A surface of short nonpolar side chains, exposed backbone and scattered charges sets a binder a mixed problem: it must cover the greasy patches without stranding the polar groups between them. Here that surface belongs to a bacterial protein related to galactoside O-acetyltransferase, and the binder is a nanobody. All structures and outcomes below are computed predictions, not measurements.

Target: MNYLFLFFYYSFLIYLPSVSFVSFGVFLRRLVVAHIFKYVGKNVNIAKGVYFGRGHNITIGENSGIGENSRIVCMEKVEIGCDVMIGPEVMMLTGGHGYTDTKLLLREQDIITAPIKIGNDCWIGARAIILPGITITDRVIIGAGSVVAKSIFESGIYVGNPASKIRNL

Starting nanobody: EVQLVESGGGVVQPGGSLRLSCAASGFTLSDYYMAWYRQAAGIERELIASIDDDGSTGYVDSVKGRFTISRDNSENTMYLQMNSLRAEDTGLYYCARLPDQGVYGIYWGQGTLVTVSS

A model of the two together, with the target as the first chain:
Amino acid sequence: MNYLFLFFYYSFLIYLPSVSFVSFGVFLRRLVVAHIFKYVGKNVNIAKGVYFGRGHNITIGENSGIGENSRIVCMEKVEIGCDVMIGPEVMMLTGGHGYTDTKLLLREQDIITAPIKIGNDCWIGARAIILPGITITDRVIIGAGSVVAKSIFESGIYVGNPASKIRNL
Amino acid sequence: EVQLVESGGGVVQPGGSLRLSCAASGFTLSDYYMAWYRQAAGIERELIASIDDDGSTGYVDSVKGRFTISRDNSENTMYLQMNSLRAEDTGLYYCARLPDQGVYGIYWGQGTLVTVSS
Repeated sequence: MNYLFLFFYYSFLIYLPSVSFVSFGVFLRRLVVAHIFKYVGKNVNIAKGVYFGRGHNITIGENSGIGENSRIVCMEKVEIGCDVMIGPEVMMLTGGHGYTDTKLLLREQDIITAPIKIGNDCWIGARAIILPGITITDRVIIGAGSVVAKSIFESGIYVGNPASKIRNL
Repeated sequence: EVQLVESGGGVVQPGGSLRLSCAASGFTLSDYYMAWYRQAAGIERELIASIDDDGSTGYVDSVKGRFTISRDNSENTMYLQMNSLRAEDTGLYYCARLPDQGVYGIYWGQGTLVTVSS
């Protein structure tokens, strides 16, 4: 039952340490998260403090990891490829309120969602923010603290807000 | 009032071509990051192409070389030229205005259906 796995995760497993010599917590988190996410590949590491709400629309490929205290706001599909390193405190947003209806308060406007896709062999730096609707192609590095506000179609190193390419890989 | 209206969908044989249009109203299309998404049956929608406010374009690998995104600023309209169509290109195609500069608000059109079949 997905509800029971969610309860166990958020009440207990989310607090277990992530350090390598205390690997039991990492093992348990992966085992339980495999029943929460839509798909979890082999050797996936979900670190301490990772929050994803219901998580039912998340897929994560082989050898990928989500760093400590990262948050995935999964209102629509989040697809993470293979061999992806997601740093600590990364935020992925798949939605938010609209703002263009001038007759409504901002809080009254509808939630609008869009998917996120991260390709293979990517490294998402600490405290990066990925906005709704973003696709990142394979073999991309996102610098720490960056805001990915536009999709990335070419391999390379991207930094800043909005993130832009500073170097080829 | 922001509106996006897609047109140009239809039935086409494999190898054929279609041109989709997205007419924008309530904003200047060239000021925003714009994109085409598609949704095949049983699959959640996915990005296929985008065009930035400076005119820079990007494509996912599955459509690169076959699809071309463009815009006509005088008509406030974005286009998707689709060539060498395949059965897997079948789906509902949406145009979207995407978040800019950390202010995220997404606006979707109603979608136009493209069917690629013999």

Residues are numbered sequentially along each chain, not by an antibody scheme. Mutations are always in the binder, and the starting design is the first running best.

Trial 1 is D52Y+Y59H, both in CDR2. D52 forms a salt bridge with target K150, while Y59 grazes target F153. With this pair, predicted binding gets better, and the variant becomes the running best. Y52 lies against K150 and hydrogen-bonds to the backbone of target S151, a bond that binder Y33 gives up. Binder D53 also loses its salt bridge to K150, so pairing that charge seems dispensable.

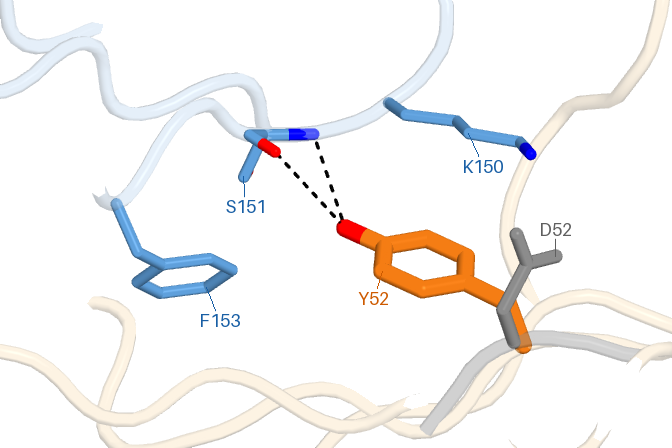
D52Y beside target K150, S151 and F153, with the old side chain gray, the new one orange and target residues blue. The close-ups each come from a single predicted structure, whose polar contacts are dashed; the discussion ignores those that don't recur across predictions.

Trial 2, G102L+G105I, replaces two CDR3 glycines. G102 brushes target L131, and G105 brushes target H97 and Y99. Built from the running best, this variant is predicted to be much the weaker binder. It cannot be placed reliably on the target. The loop may need the room or flexibility that glycine allows at one or both sites.

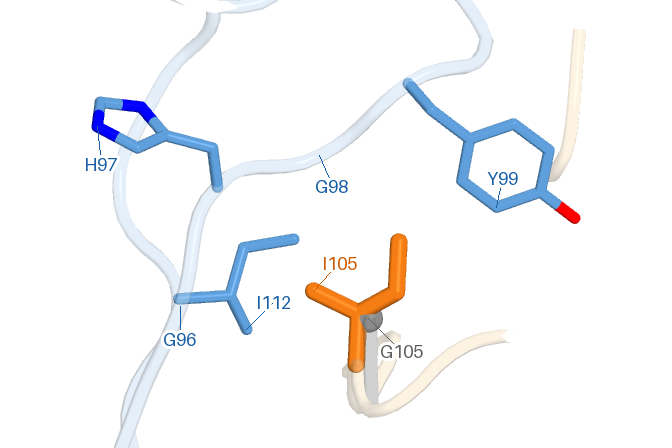
G105I among target G96, H97, Y99 and I112.

Trial 3 is Y33R+H59Y. Y33, in CDR1, rests on target A149 and K150, and H59 just reaches target F153. Probably, the pair leaves the nanobody binding far less tightly, and no dependable model of the complex emerges. An arginine near K150 could be repelled, although its effect is not isolated.

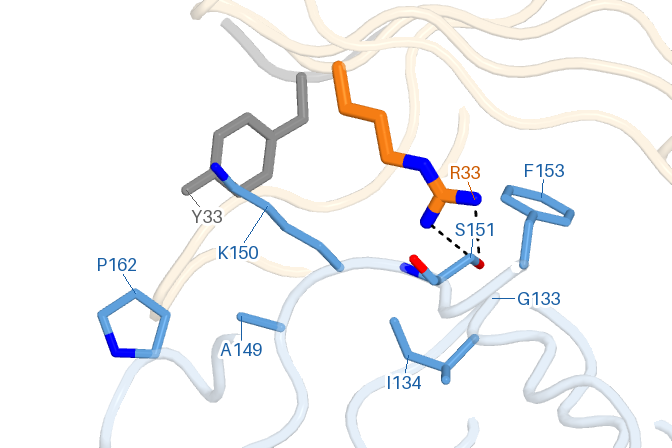
Y33R near target A149, K150, S151 and F153.

Trial 4 is G58Y+R97L. G58, in CDR2, skims target F153, and R97, in CDR3, hydrogen-bonds to target Y99. Following these mutations, the target is expected to be bound far worse than by the running best. The new contacts are uncertain. Leucine cannot make that hydrogen bond, and tyrosine may crowd position 58.

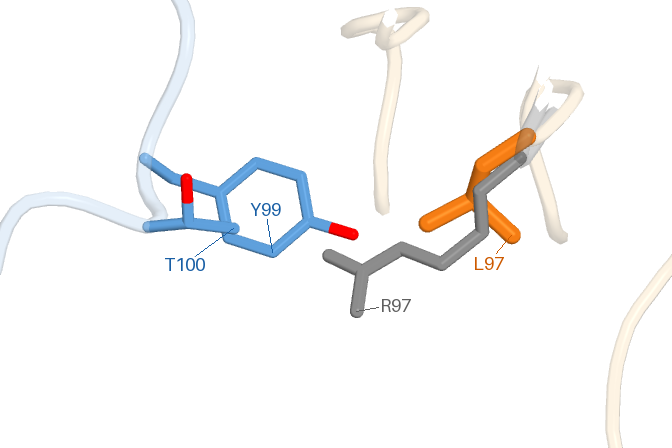
R97L beside target Y99 and T100.

Trial 5, Y52L+Y104V, removes two rings. Y52 contacts target K150 and S151, while Y104, in CDR3, covers target L93, G95, G96, L131 and P132. Here, computed binding gets much worse, with no trustworthy placement. The smaller aliphatic side chains may leave these surfaces poorly covered.

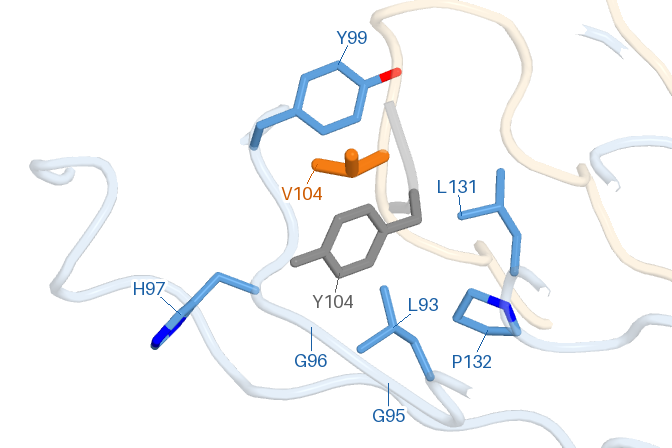
Y104V, overlaid on the earlier design's pose, with target L93, G95, G96, L131 and P132.

Trial 6 is H59Y alone, restoring the starting residue where histidine lightly touches target F153. The variant is modelled as a weaker binder than the running best. Y59 makes equally little contact, but packing is lost between binder Y37 and target G133, and between binder I106 and target I112. Histidine therefore seems to have contributed in trial 1, perhaps by influencing how the nanobody sits.

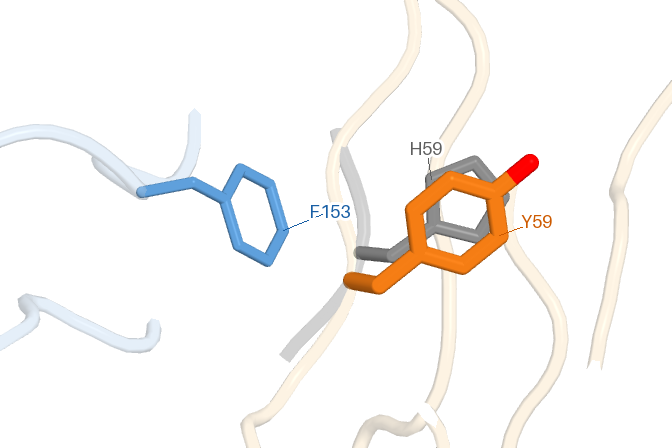
H59Y next to target F153.

Trial 7, P99G, changes a CDR3 proline at the fringe of target L131, P132 and A149. It probably leaves the nanobody binding about as tightly, and it is not carried forward. The glycine makes no lasting contact, and binder R97 loses its hydrogen bond to target Y99. Neither the proline nor that bond appears essential.

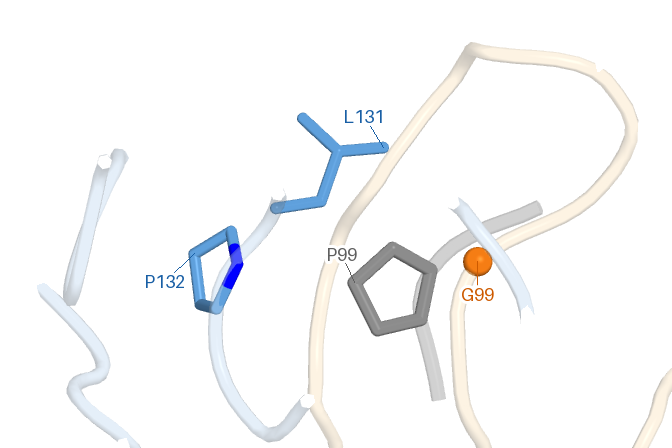
P99G near target L131 and P132.

Trial 8 is S50F+Y52V, in CDR2. S50 sits against target F153, and Y52 engages target K150 and S151. After this change, the target is predicted to be bound far worse than by the running best. Both new residues meet F153, and the nanobody shifts. Binder E44 gains salt bridges to target K38 and K77, but binder Y37 loses target P115 and G133, and binder V2 loses target T100. Crowding around F153 may lever the framework out of place.

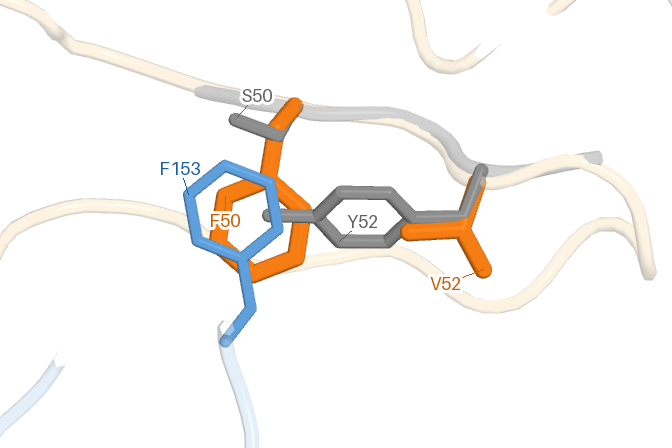
S50F+Y52V at target F153, with the old binder overlaid on the new pose.

Trial 9 is Y52G+Y104F. It removes the side chain lying on target K150 and the hydroxyl from the ring covering target L93 and L131. For this pair, predicted binding gets far worse, and the complex has no reliable arrangement. Lost packing at 52 is a plausible cause, but the missing hydroxyl may matter too.

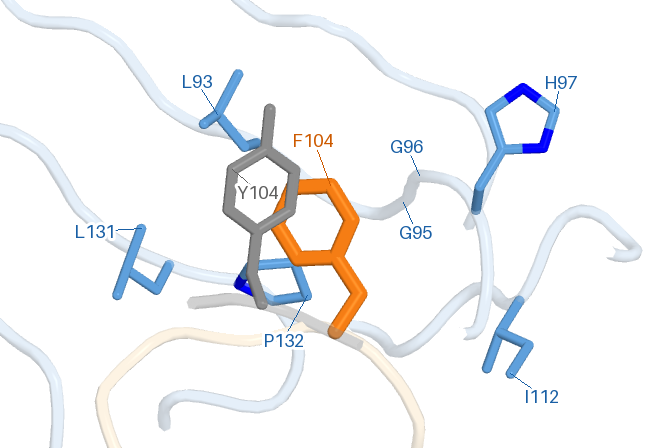
Y104F among target L93, G95, G96, L131 and P132.

Trial 10, G58I, changes only the glycine that skims target F153. Set against the running best, the variant is a far weaker binder in the prediction, with no settled position on the target. Position 58 may lack room or need glycine's backbone freedom, either of which could also explain trial 4.

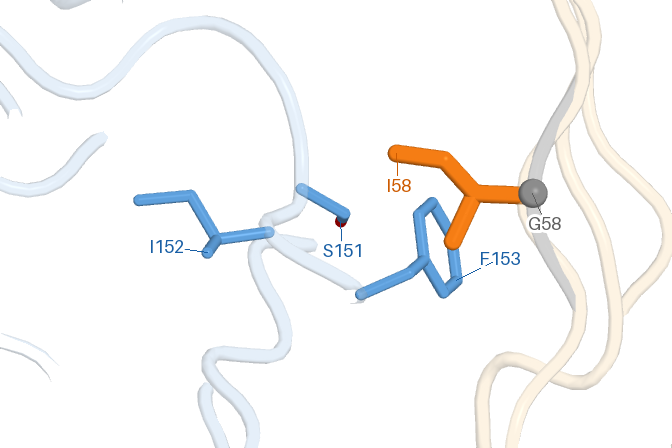
G58I, overlaid on the earlier design's pose, near target S151, I152 and F153.

Trial 11, Y33Q+H59Y, replaces the ring on target A149 and K150 and the histidine near target F153. The pair is expected to leave the nanobody binding much less tightly. Its contacts cannot be assigned. Because H59Y alone costs less, losing the flat packing surface of Y33 probably adds to the damage, here and in trial 3.

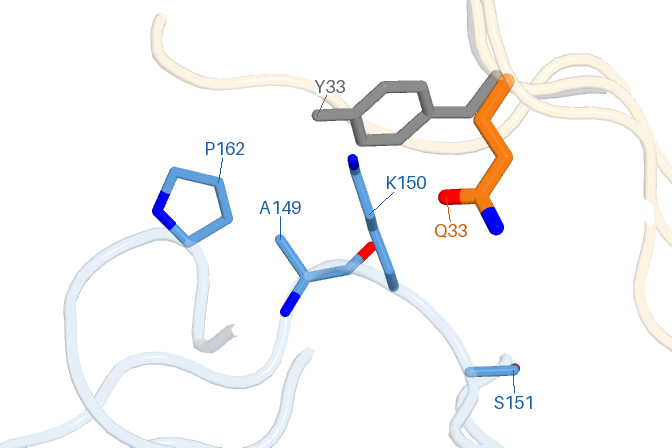
Y33Q, overlaid on the earlier design's pose, with target A149, K150, S151 and P162.

Trial 12 is Y52F+Q101P. Y52 lies on target K150 and bonds to the S151 backbone, while Q101, in CDR3, grazes target A149 and N161. Following these mutations, the target is predicted to be bound worse than by the running best. F52 meets target K150 and F153 without the hydrogen bond, and P101 meets target A149 and P162. The lost bond or a stiffer loop could outweigh the added packing.

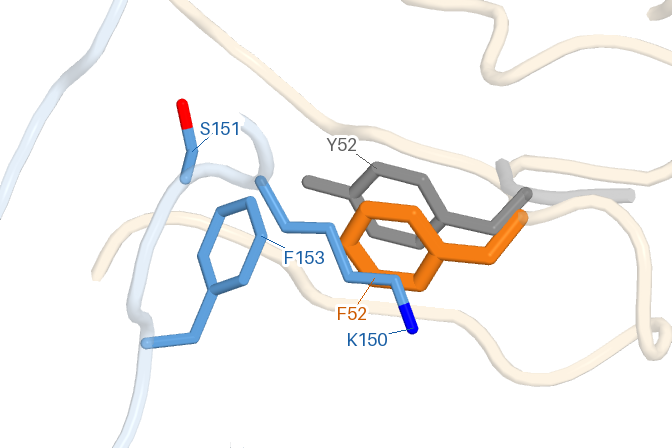
Y52F beside target K150, S151 and F153.

Trial 13, G102S, adds a small polar side chain where glycine brushes target L131. With this mutation, modelled binding gets better, and the variant becomes the running best. S102 has no persistent target contact, but neighbouring Q101 now packs against target N161. Serine may steady the loop in a useful shape.

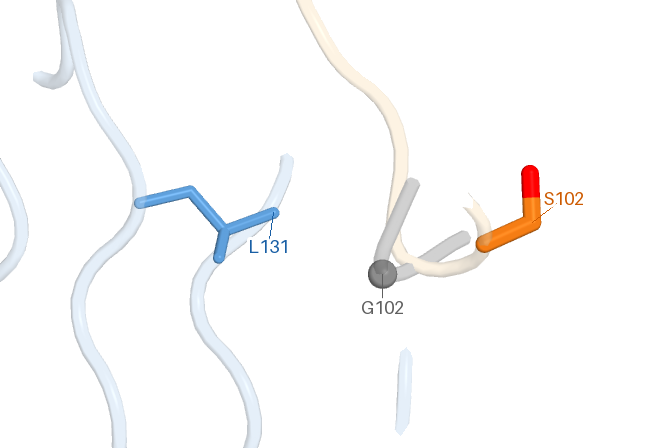
G102S near target L131.

Trial 14 is Q101M+V103L, in CDR3. Q101 lies on target N161 and P162, and V103 on target Y99. Made from the new running best, this variant is computed to be by far the weaker binder. M101 keeps only P162, while L103 still touches Y99. So small a change in contacts does not explain so large a drop.

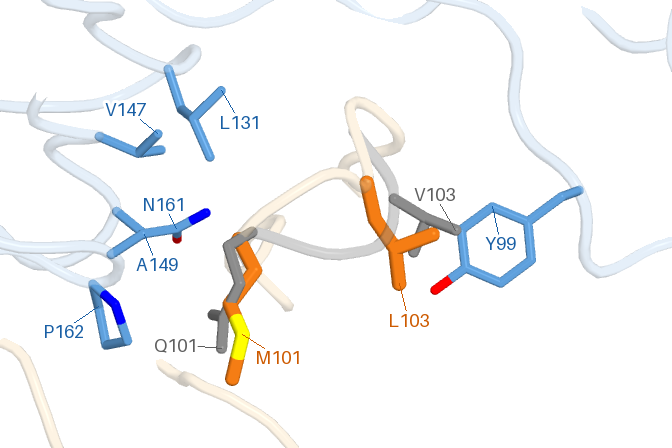
Q101M+V103L with target Y99, A149, N161 and P162.

Trial 15, Q101Y, replaces just the glutamine on target N161 and P162. The prediction is that it leaves the nanobody binding far less tightly. Y101 keeps both contacts, reaches target A149 and hydrogen-bonds to N161, and salt bridges form elsewhere. However, binder Y33 loses A149, and binder Y37 loses target P115 and G133. The larger ring may win its local contacts by unseating the rest of the interface.

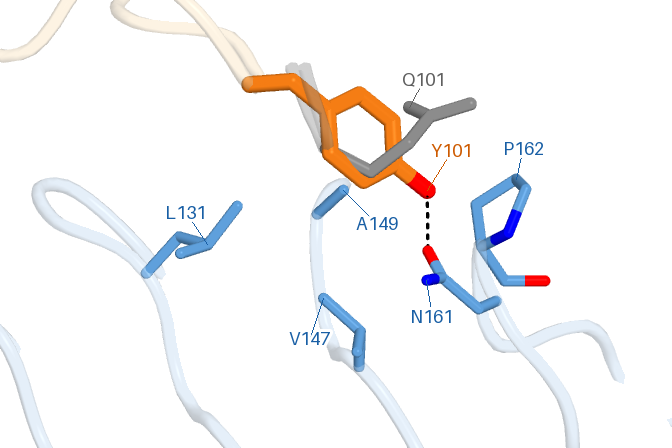
Q101Y among target L131, A149, N161 and P162.

Trial 16 is Y33Q+Y107D. Y33 covers target A149 and K150. Y107, in CDR3, rests on target T100 and I112, and hydrogen-bonds to T100 and the backbone of target Y99 and T100. With both replaced, the target is expected to be bound far worse than by the running best. No credible arrangement is found, and either tyrosine's loss could be responsible.

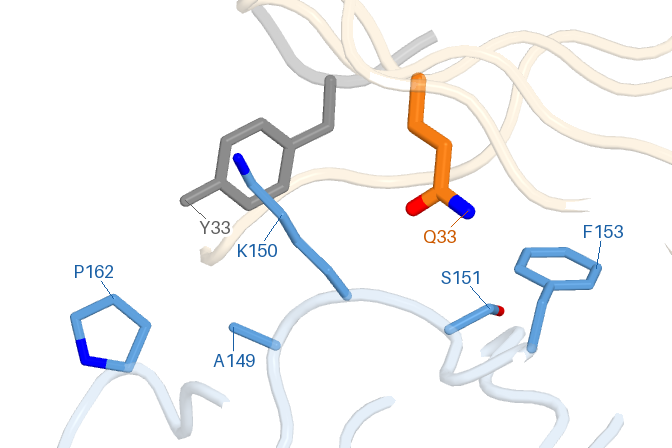
Y33Q near target A149, K150, S151 and F153.

The best design overall comes from trial 13 and carries D52Y+Y59H+G102S. It is predicted to bind better than the start, with moderate confidence in its modelled interface.

Final nanobody: EVQLVESGGGVVQPGGSLRLSCAASGFTLSDYYMAWYRQAAGIERELIASIYDDGSTGHVDSVKGRFTISRDNSENTMYLQMNSLRAEDTGLYYCARLPDQSVYGIYWGQGTLVTVSS

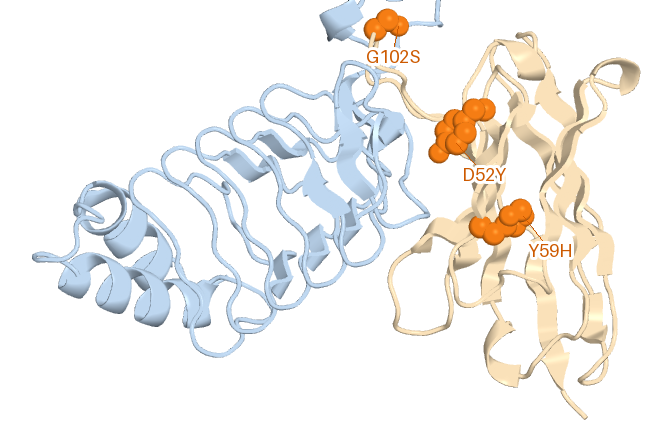
The final complex, with the target pale blue, the binder pale orange and the side chains changed by D52Y+Y59H+G102S as orange spheres.

The predictions favor a binder that spreads tyrosines across this site: Y33 on target A149 and K150, Y52 on target K150 and S151, Y104 on target L93 and L131, and Y107 along target Y99 and T100. None was changed alone, so their individual weights are uncertain. Binder I106 and W108 add nonpolar packing around target A114, while framework Y37 holds target P115 and G133.

Around these contacts, the predictions favor histidine at 59, glutamine at 101, serine at 102 and glycine at 58, and perhaps a small residue at 50. They argue against stripping the rings or adding bulk at 58 or 101. They also disfavor trading the Y37 contacts for new ones, even salt bridges.